Sequential mutation of a nanobody against a YCII-related domain-containing protein

The target is the YCII-related domain-containing protein from Dyadobacter sp. UC 10, of which the chain studied may be a single domain.

Target sequence: MSMKKYLVLYKAPVGANKQMEGATAEQQVEGMKAWMDWAQKCGGRLVDMGQPLANGLSLSSTGSSSAHSQIAGFSILQVADMHEAESLMQGHPHLAWNAECRIELHETQPVPGM

Starting nanobody, numbered sequentially from its first residue, as is the target: QVQLQESGGGLVQPGGSLRLSCIASGRTSSIGAMGWFRQVPGKERTFVSGIDTDDGTTYYVNSVKGRFTISRDRAKNTVYLQMNSLKPEDTAVYYCAALDKRTGLLYWGQGTQVTVSS

Co-folded model of the target and the binder:
Amino acid sequence: MSMKKYLVLYKAPVGANKQMEGATAEQQVEGMKAWMDWAQKCGGRLVDMGQPLANGLSLSSTGSSSAHSQIAGFSILQVADMHEAESLMQGHPHLAWNAECRIELHETQPVPGM
Amino acid sequence: QVQLQESGGGLVQPGGSLRLSCIASGRTSSIGAMGWFRQVPGKERTFVSGIDTDDGTTYYVNSVKGRFTISRDRAKNTVYLQMNSLKPEDTAVYYCAALDKRTGLLYWGQGTQVTVSS
């Protein structure tokens, strides 16, 4: 069975901090636990738990500027197909955190001869 | 961006004590909670204790209640884990974690080894 890597991108709106600042202590601690519960669910299929991302830079042929992307973090999965990748996202702590949080899944494509 | 640095791990005999520290730096105003996880090689990382950085409410896994105390120093952006009455089953790498208020994502430290052995 051929396994494929999926890039998991965590997105969050820049202006939602005030709503998230109202989270109870219980919600915050349960959020911390839920990440490890998710990692355990994935097991070896989670090849990189990833990290929060910051300080994005947008580059072009004419210069650079701060990235205005809502990308806040990433993970990498290795699974059989998009259906399996999607099923692993059910109950993911990022989606449960705030209604405006989003996850994008991207299937990698093989590079022939590599 | 937030960086976390643990210290205070080491080798101690059963019944002994250690105090772990975690210093947060960078954009620490975005942090809503901090805590400690531990991991034994080959097993999943598990929650040990947490503290809300605003109101100071503390949480513990049952196996450490009464033995471990989490506390903070707001001025130094530092969280401590006082570990008393240590047992061999407390042996693990202890990781500091911080929860981002905006995203619910976790920042992690590099870990500090705690070994409880005679």
């Amino acid at each position: 069975m051929s396994m494929k890597k999926y890039l998991v991108l965590y997105k969050a709106p820049v202006g939602a901090n005030k709503q998230m600042e109202g989270a109870t202590a219980e919600q915050q601690v349960e959020g911390m636990k839920a990440w490890m519960d998710w990692a355990q669910k994935c097991g070896g299929r989670l090849v990189d738990m990833g990290q929060p991302l910051a300080n994005g830079l947008s580059l072009s042929s004419t210069g650079s500027s701060s990235a205005h992307s809502q990308i806040a973090g990433f993970s990498i999965l290795q699974v059989a197909d998009m259906h399996e990748a999607e099923s692993l996202m059910q109950g993911h702590p990022h989606l449960a955190w705030n209604a405006e949080c989003r996850i994008e899944l991207h299937e990698t494509q093989p590079v022939p001869g590599m | 961006q937030v960086q976390l640095q643990e210290s205070g791990g080491g080798l101690v005999q059963p019944g002994g004590s250690l105090r772990l520290s975690c210093i947060a730096s960078g954009r620490t105003s975005s942090i809503g909670a901090m805590g400690w996880f531990r991991q034994v090689p080959g097993k999943e990382r598990t929650f040990v204790s947490g503290i809300d950085t605003d109101d100071g409410t503390t949480y513990y896994v049952n196996s450490v209640k009464g033995r471990f105390t989490i506390s903070r120093d707001r001025a130094k952006n530092t969280v401590y884990l006082q570990m008393n009455s240590l047992k061999p089953e407390d042996t693990a790498v202890y990781y500091c974690a911080a929860l981002d208020k905006r995203t619910g994502l976790l920042y992690w430290g590099q870990g500090t080894q705690v070994t409880v052995s005679s």

Every structure and every binding outcome described here is a computational prediction; none has been measured in an assay.

1. The first mutant carries L99F and G104S, both in CDR3, and its parent is the starting nanobody. In the parent, L99 packs against Q28, G31, M32 and W97 of the target, while G104 offers only a backbone hydrogen bond to the target's W35. One would expect the L99F/G104S variant, compared with the parent, to bind the target far more tightly. F99 keeps all four of L99's partners. S104 keeps the backbone hydrogen bond and adds a side-chain hydrogen bond to target H94 and packing against W97. The added polar contact at H94 probably helps, although the pair does not show how much each mutation contributes. Both are carried forward into the new parent.

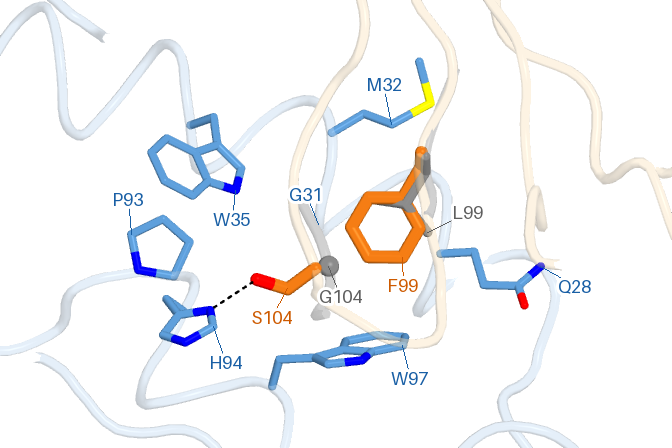
Close-up of L99F and G104S, with the old side chains in gray, the new ones in orange and target residues including Q28, M32, W35, H94 and W97 in blue. Throughout, dashed lines are the polar contacts of just the one model drawn; the text follows the consensus of the predictions, so the two can differ.

2. The second mutant carries L105F and L106A, neighbours in CDR3. In the parent, L105 sits among Y10, W35, P52 and A72 of the target, and L106 lies against M32 and W35. With L105F/L106A on the binder, predicted affinity is greatly decreased relative to the parent. The model finds no reliable placement for this mutant, so its new contacts cannot be read. A likely contribution is the small side chain of A106, which leaves little hydrophobic surface to cover M32 and W35. The parent is unchanged.

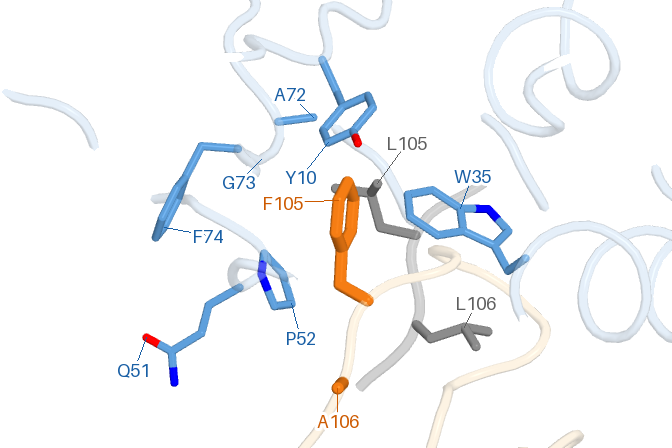
Close-up of L105F and L106A, with target residues including Y10, W35, P52 and A72.

3. The third mutant carries F99Q and S104G in CDR3. F99 packs against target Q28, G31, M32 and W97; S104 makes a backbone hydrogen bond to W35, a side-chain hydrogen bond to H94 and contact with W97. Our model estimates that F99Q with S104G strongly diminishes binding. Q99 loses G31, and G104 retains only the backbone hydrogen bond. Nearby, the side chain of binder R102 switches its hydrogen bond from the backbone of target P13 to that of A12, without rescuing the mutant. A plausible reason is that polar Q99 suits the hydrophobic surface of M32 and W97 less well, while G104 has no side chain to reach H94. The parent stands.

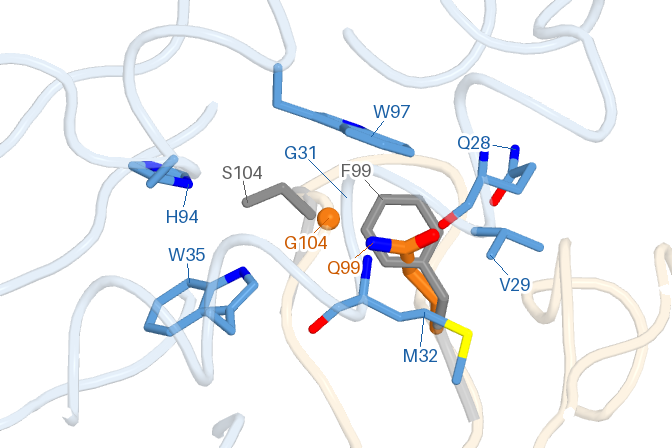
Close-up of F99Q and S104G, with target residues including Q28, M32, W35, H94 and W97.

4. The fourth mutant pairs D52Q in CDR2 with S104D in CDR3. The side chain of D52 hydrogen-bonds to target Q28 and to the backbone of A25, which it also packs against; S104 engages W35, H94 and W97 as before. The effect of D52Q/S104D on target engagement is computed as a large reduction relative to the parent. Q52 keeps only its packing against A25. D104, by contrast, appears well connected: it keeps the backbone hydrogen bond to W35, and its side chain hydrogen-bonds to W35, H94 and the backbone of H94. The contacts therefore do not explain so large a loss, and the mutations are not separated. Neither is kept.

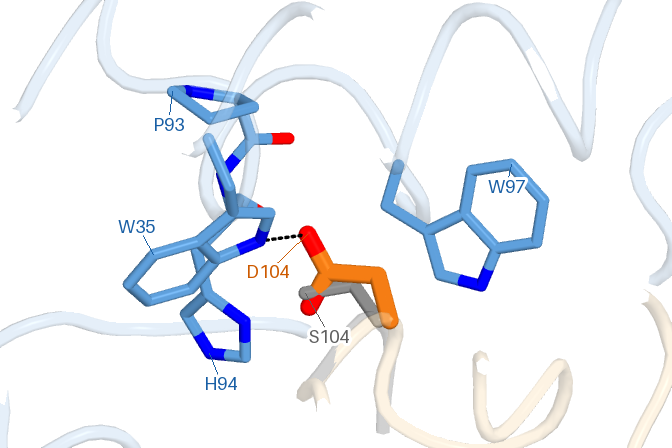
Close-up of S104D, with target residues W35, P93, H94 and W97.

5. The fifth mutant carries F99I and Y107F in CDR3. F99 covers target Q28, G31, M32 and W97, and Y107 rests against P52. One would expect the F99I/Y107F variant, compared with the parent, to bind the target about as tightly. I99 keeps all of F99's partners and F107 keeps P52, although Y59 in CDR2 loses its contact with target A25. This suggests that a hydrophobic side chain at 99 can suffice without an aromatic ring, and that the hydroxyl of Y107 matters little. With no predicted gain, the parent is retained.

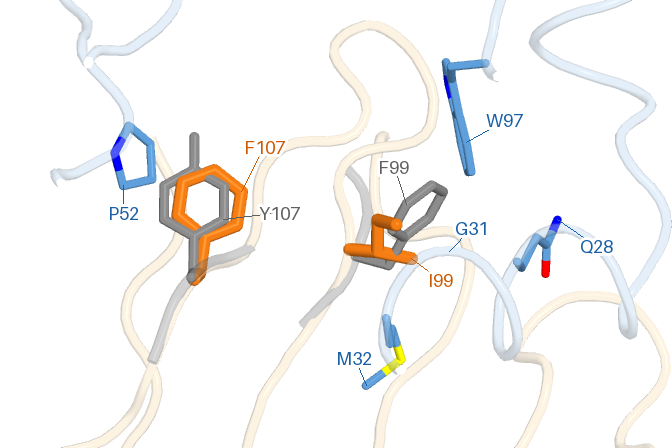
Close-up of F99I and Y107F, with target residues Q28, G31, M32, P52 and W97.

6. The sixth mutant carries K101S and L105N in CDR3. The backbone of K101 hydrogen-bonds to target W97, and L105 packs against Y10, W35, P52 and A72. With K101S/L105N on the binder, modelled affinity falls far below that of the parent. The predicted complex is too uncertain for any new contacts to be described. N105 would bring a polar amide to a largely hydrophobic site, which is a likely penalty, though the share due to K101S is unknown. The parent remains.

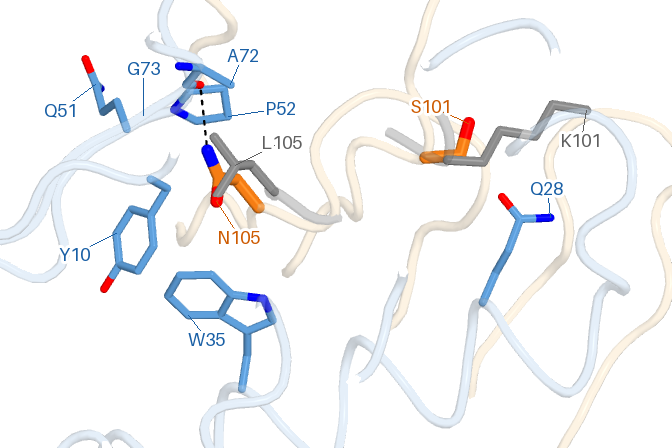
Close-up of K101S and L105N, with target residues including Y10, Q28, W35, P52 and A72.

7. The seventh mutant joins Y59F in CDR2 to L106F in CDR3. Y59 packs against target A25, E26 and V29, and its side chain hydrogen-bonds to the backbone of E26; L106 covers M32 and W35. Our model estimates that Y59F with L106F diminishes binding, a plain rather than drastic loss. F59 gives up V29 and the hydrogen bond. F106 keeps its partners and reaches M36, but framework residue F37 loses its own contact with M36. The larger ring at 106 may crowd its surroundings, although the loss at 59 could also contribute. The parent is unchanged.

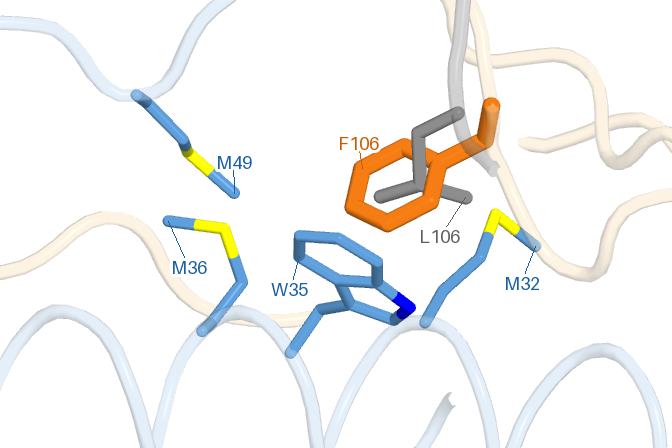
Close-up of L106F, with target residues M32, W35, M36 and M49.

8. The eighth mutant carries F99L and L105F in CDR3. F99 contacts target Q28, G31, M32 and W97, and L105 contacts Y10, W35, P52 and A72. The effect of F99L/L105F on target engagement is predicted to be a large reduction relative to the parent. L99 keeps every partner. F105 loses A72 but spreads onto G50, Q51 and G73. Meanwhile R102 loses its hydrogen bond to the backbone of target P13, and T103 loses A12 and A72. The bulk of F105 may disturb the rest of the loop, so that touching more residues does not mean fitting better. Both mutations are dropped.

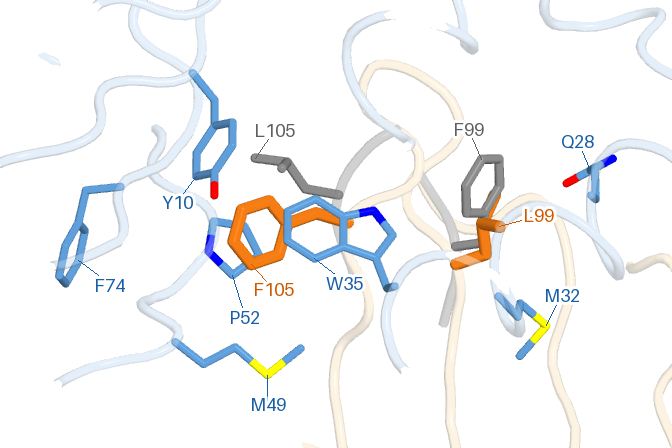
Close-up of F99L and L105F, with target residues including Y10, Q28, M32, W35 and P52.

9. The ninth mutant pairs G35S in CDR1 with L105D in CDR3. G35 only grazes target M32, whereas L105 packs against Y10, W35, P52 and A72. One would expect the G35S/L105D variant, compared with the parent, to bind the target far more weakly. S35 makes fuller contact with M32, but D105 holds only P52. The likely cause is the negative charge of D105, poorly suited to a site lined by Y10, W35 and A72. The parent stands.

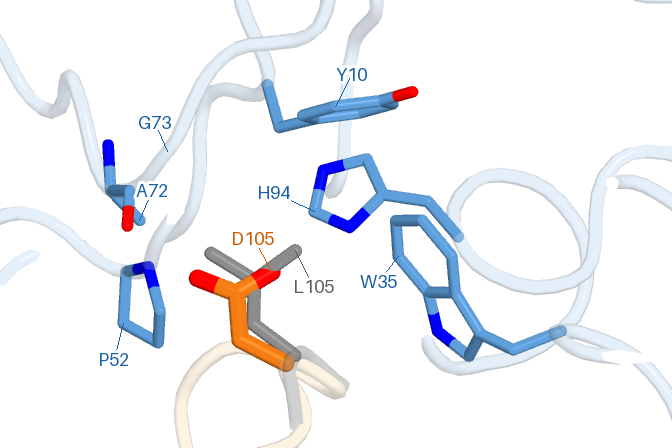
Close-up of L105D, with target residues including Y10, W35, P52 and A72.

10. The tenth mutant carries L105G and Y107F in CDR3. L105 fills the site formed by target Y10, W35, P52 and A72, and Y107 packs against P52. With L105G/Y107F on the binder, computed affinity is greatly decreased relative to the parent. F107 keeps P52, but G105 has only glancing contact with W35 and P52. The binder's R27 gains a hydrogen bond to target N55, while R102 loses the one to the backbone of P13. Glycine has no side chain to fill the site, which probably accounts for much of the loss. The parent is retained.

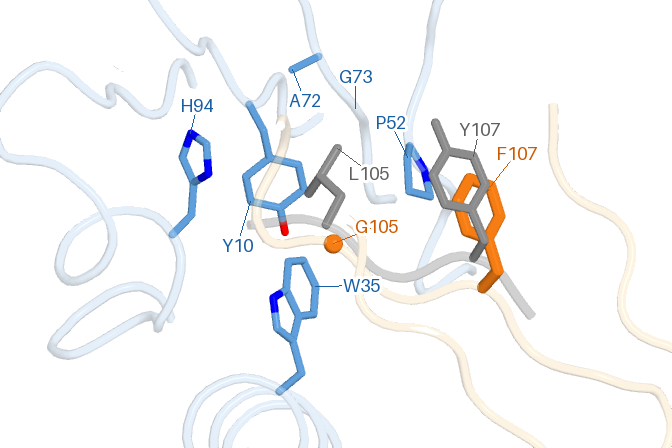
Close-up of L105G and Y107F, with target residues including Y10, W35, P52 and A72.

11. The eleventh mutant carries S104G and L106A in CDR3. S104 hydrogen-bonds to target W35 through its backbone and to H94 through its side chain, and touches W97; L106 packs against M32 and W35. Our model estimates that S104G with L106A strongly diminishes binding. No trustworthy arrangement emerges from which to read contacts. Both mutations remove side-chain bulk, and the expected loss of polar contact at H94 and hydrophobic cover at M32 fits the result without dividing the blame. The parent is unchanged.

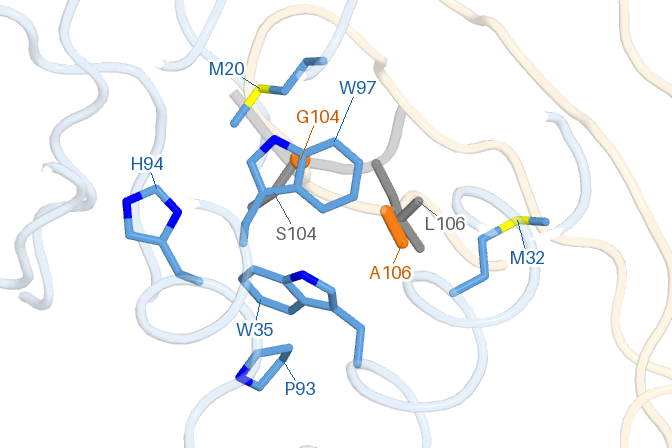
Close-up of S104G and L106A, with target residues including M32, W35, H94 and W97.

12. The twelfth mutant carries M34R and G35S, adjacent in CDR1. Both M34 and G35 make only marginal contact with target M32. The effect of M34R/G35S on target engagement is predicted to be an improvement relative to the parent, plain but not large. R34 has no lasting contact with the target, and S35 still only brushes M32. The backbone of A33 gains a hydrogen bond to target Q28, while D52 loses its own to Q28 and Y59 loses V29. These exchanges do not clearly explain the gain. Both mutations enter the new parent.

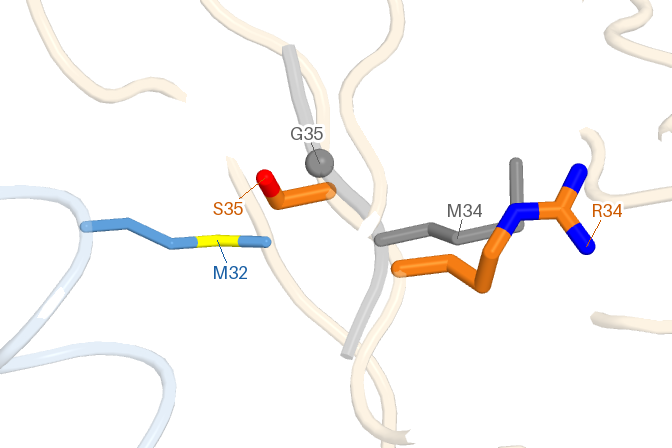
Close-up of M34R and G35S, with target residue M32.

13. The thirteenth mutant carries F99K and L105G in CDR3. F99 packs against target Q28, G31, M32 and W97, and L105 against Y10, W35, P52 and A72. One would expect the F99K/L105G variant, compared with the parent, to bind the target far more weakly. The model cannot place it dependably, so no new contacts are described. The mutant replaces one hydrophobic side chain with a charged one and removes another, a combination likely to weaken hydrophobic packing. The parent stands.

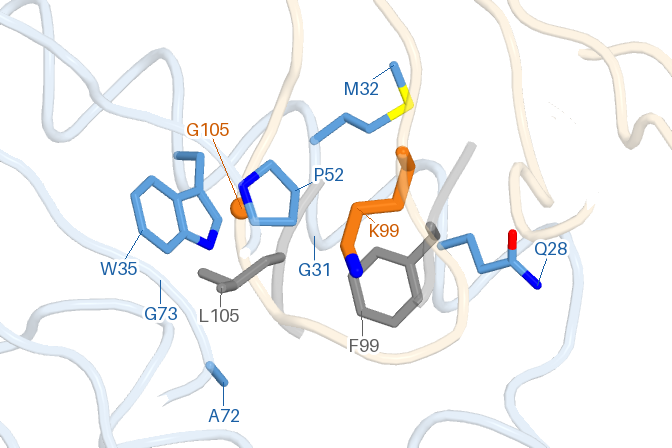
Close-up of F99K and L105G, with target residues including Q28, M32, W35, P52 and A72.

14. The fourteenth mutant carries F99L and L105Q in CDR3, at the same two sites and with the same parental contacts. With F99L/L105Q on the binder, predicted affinity is greatly decreased relative to the parent. L99 loses G31. Q105 keeps Y10, W35 and P52, adds Q51, and its side chain hydrogen-bonds to the backbones of target M49 and F74. R102 loses its hydrogen bond to the backbone of P13. The new hydrogen bonds apparently do not repay the cost of placing a polar amide where leucine packs. Neither mutation is kept.

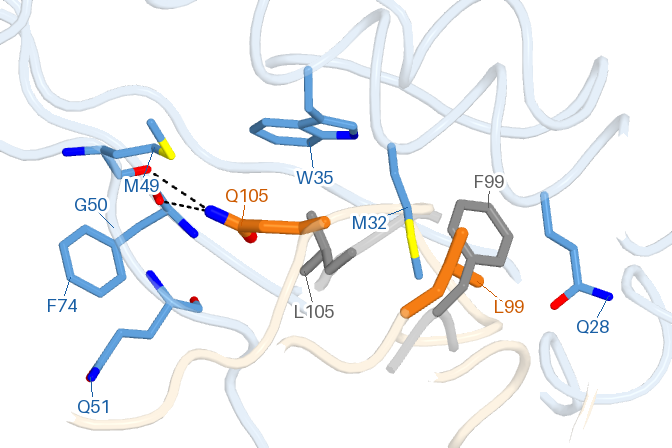
Close-up of F99L and L105Q, with target residues including Q28, M32, W35, M49 and F74.

15. The fifteenth mutant joins Y59I in CDR2 to L106Y in CDR3. In this parent Y59 packs only against target E26, while L106 covers M32 and W35. Our model estimates that Y59I with L106Y diminishes binding, again a plain loss. I59 contacts A25, E26 and V29, and Y106 adds M36 to its partners, while R102 loses M20. Since contact at 59 increases, the larger ring at 106 is the likelier source of the loss, but the pair does not prove it. The parent is unchanged.

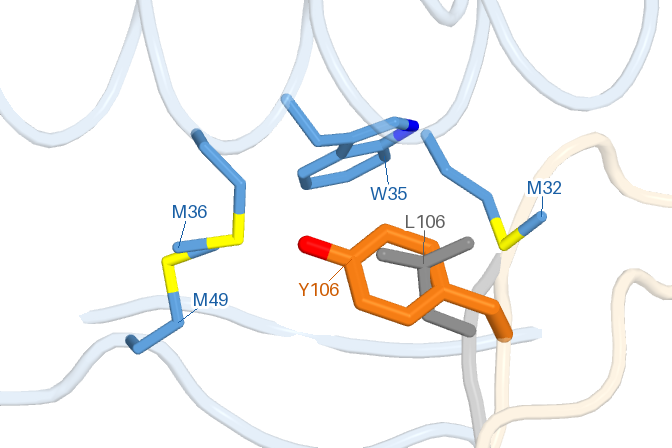
Close-up of L106Y, with target residues M32, W35, M36 and M49.

16. The sixteenth mutant carries D54E and Y59L, both in CDR2. D54 has no lasting contact with the target, and Y59 touches only E26. The effect of D54E/Y59L on target engagement is computed as a plain improvement relative to the parent. E54 still makes no steady contact, whereas L59 packs against A25, E26 and V29. Elsewhere, S35 settles more fully against M32 and T57 gains A25. Hydrophobic L59 probably suits A25 and V29, though a contribution from D54E cannot be excluded. Both are carried forward.

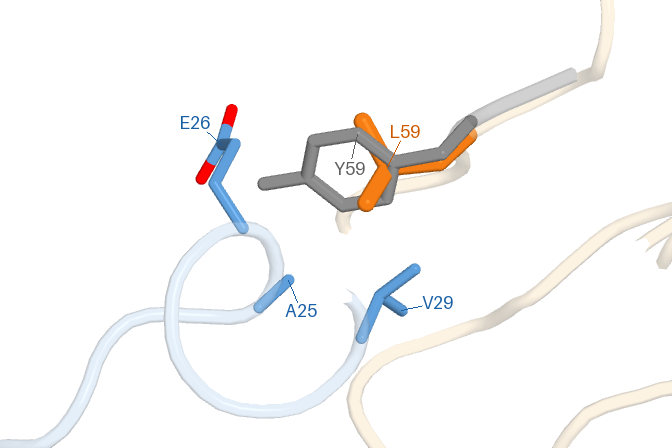
Close-up of Y59L, with target residues A25, E26 and V29.

17. The seventeenth mutant pairs S35R in CDR1 with T103V in CDR3. S35 packs against target M32; T103 packs against A12 and A72 and makes a backbone hydrogen bond to H94. One would expect the S35R/T103V variant, compared with the parent, to bind the target far more weakly. No dependable binding arrangement is predicted. The long, charged side chain of R35 is probably hard to accommodate where small S35 meets M32, but the effect of T103V is not isolated. The parent stands.

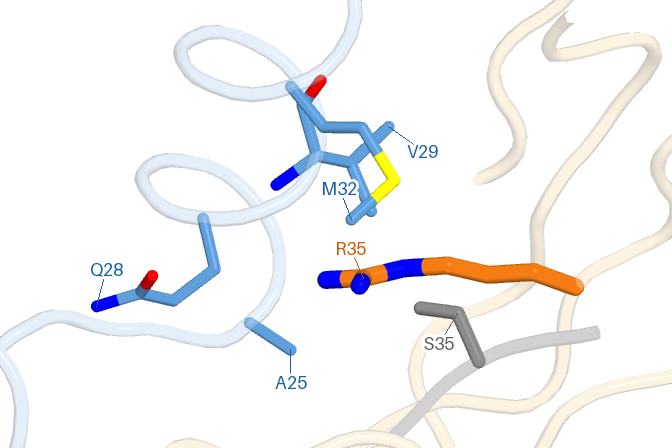
Close-up of S35R, with target residues A25, Q28, V29 and M32.

The best design overall is therefore the sixteenth mutant, which carries L99F, G104S, M34R, G35S, D54E and Y59L and is predicted to bind far more tightly than the starting nanobody.

Final sequence: QVQLQESGGGLVQPGGSLRLSCIASGRTSSIGARSWFRQVPGKERTFVSGIDTEDGTTLYVNSVKGRFTISRDRAKNTVYLQMNSLKPEDTAVYYCAAFDKRTSLLYWGQGTQVTVSS

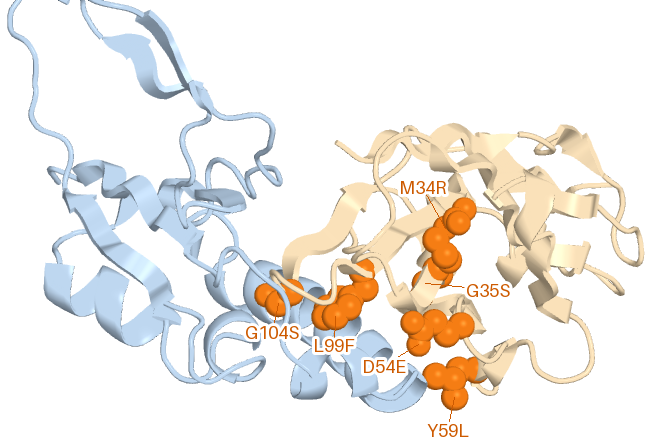
The whole final complex, with the target in pale blue, the binder in pale orange and the side chains that differ from the start as orange spheres.

What this target wants from a binder, as far as the predictions go, is a mainly hydrophobic CDR3 with a few well-placed polar contacts. Position 105 favors leucine, set among target Y10, W35, P52 and A72: F, N, D, G and Q all accompany large predicted losses, though always beside a second mutation. Position 106 also favors leucine, against M32 and W35; alanine appears only in much weaker mutants, and F and Y in moderately weaker ones. Position 99 favors a hydrophobic side chain facing M32 and W97, with F and I predicted to be nearly equivalent, while Q and K occur only in much weaker pairs. Position 104 favors serine, which can reach H94; G and D there accompany large losses, again never tested alone.

Outside CDR3, the predictions favor leucine at 59, near A25 and V29, and a small residue at 35, beside M32. Framework residues F37, F47 and W108 add hydrophobic contact with the target's M32, V29 and M36, but are never varied, so their importance remains untested. Positions 34 and 54 lack steady contacts, and the benefit seen with their mutations is unexplained. The main things to avoid are polar or charged groups at 105, loss of bulk at 105 or 106, and the assumption that a larger side chain or an extra hydrogen bond must strengthen binding.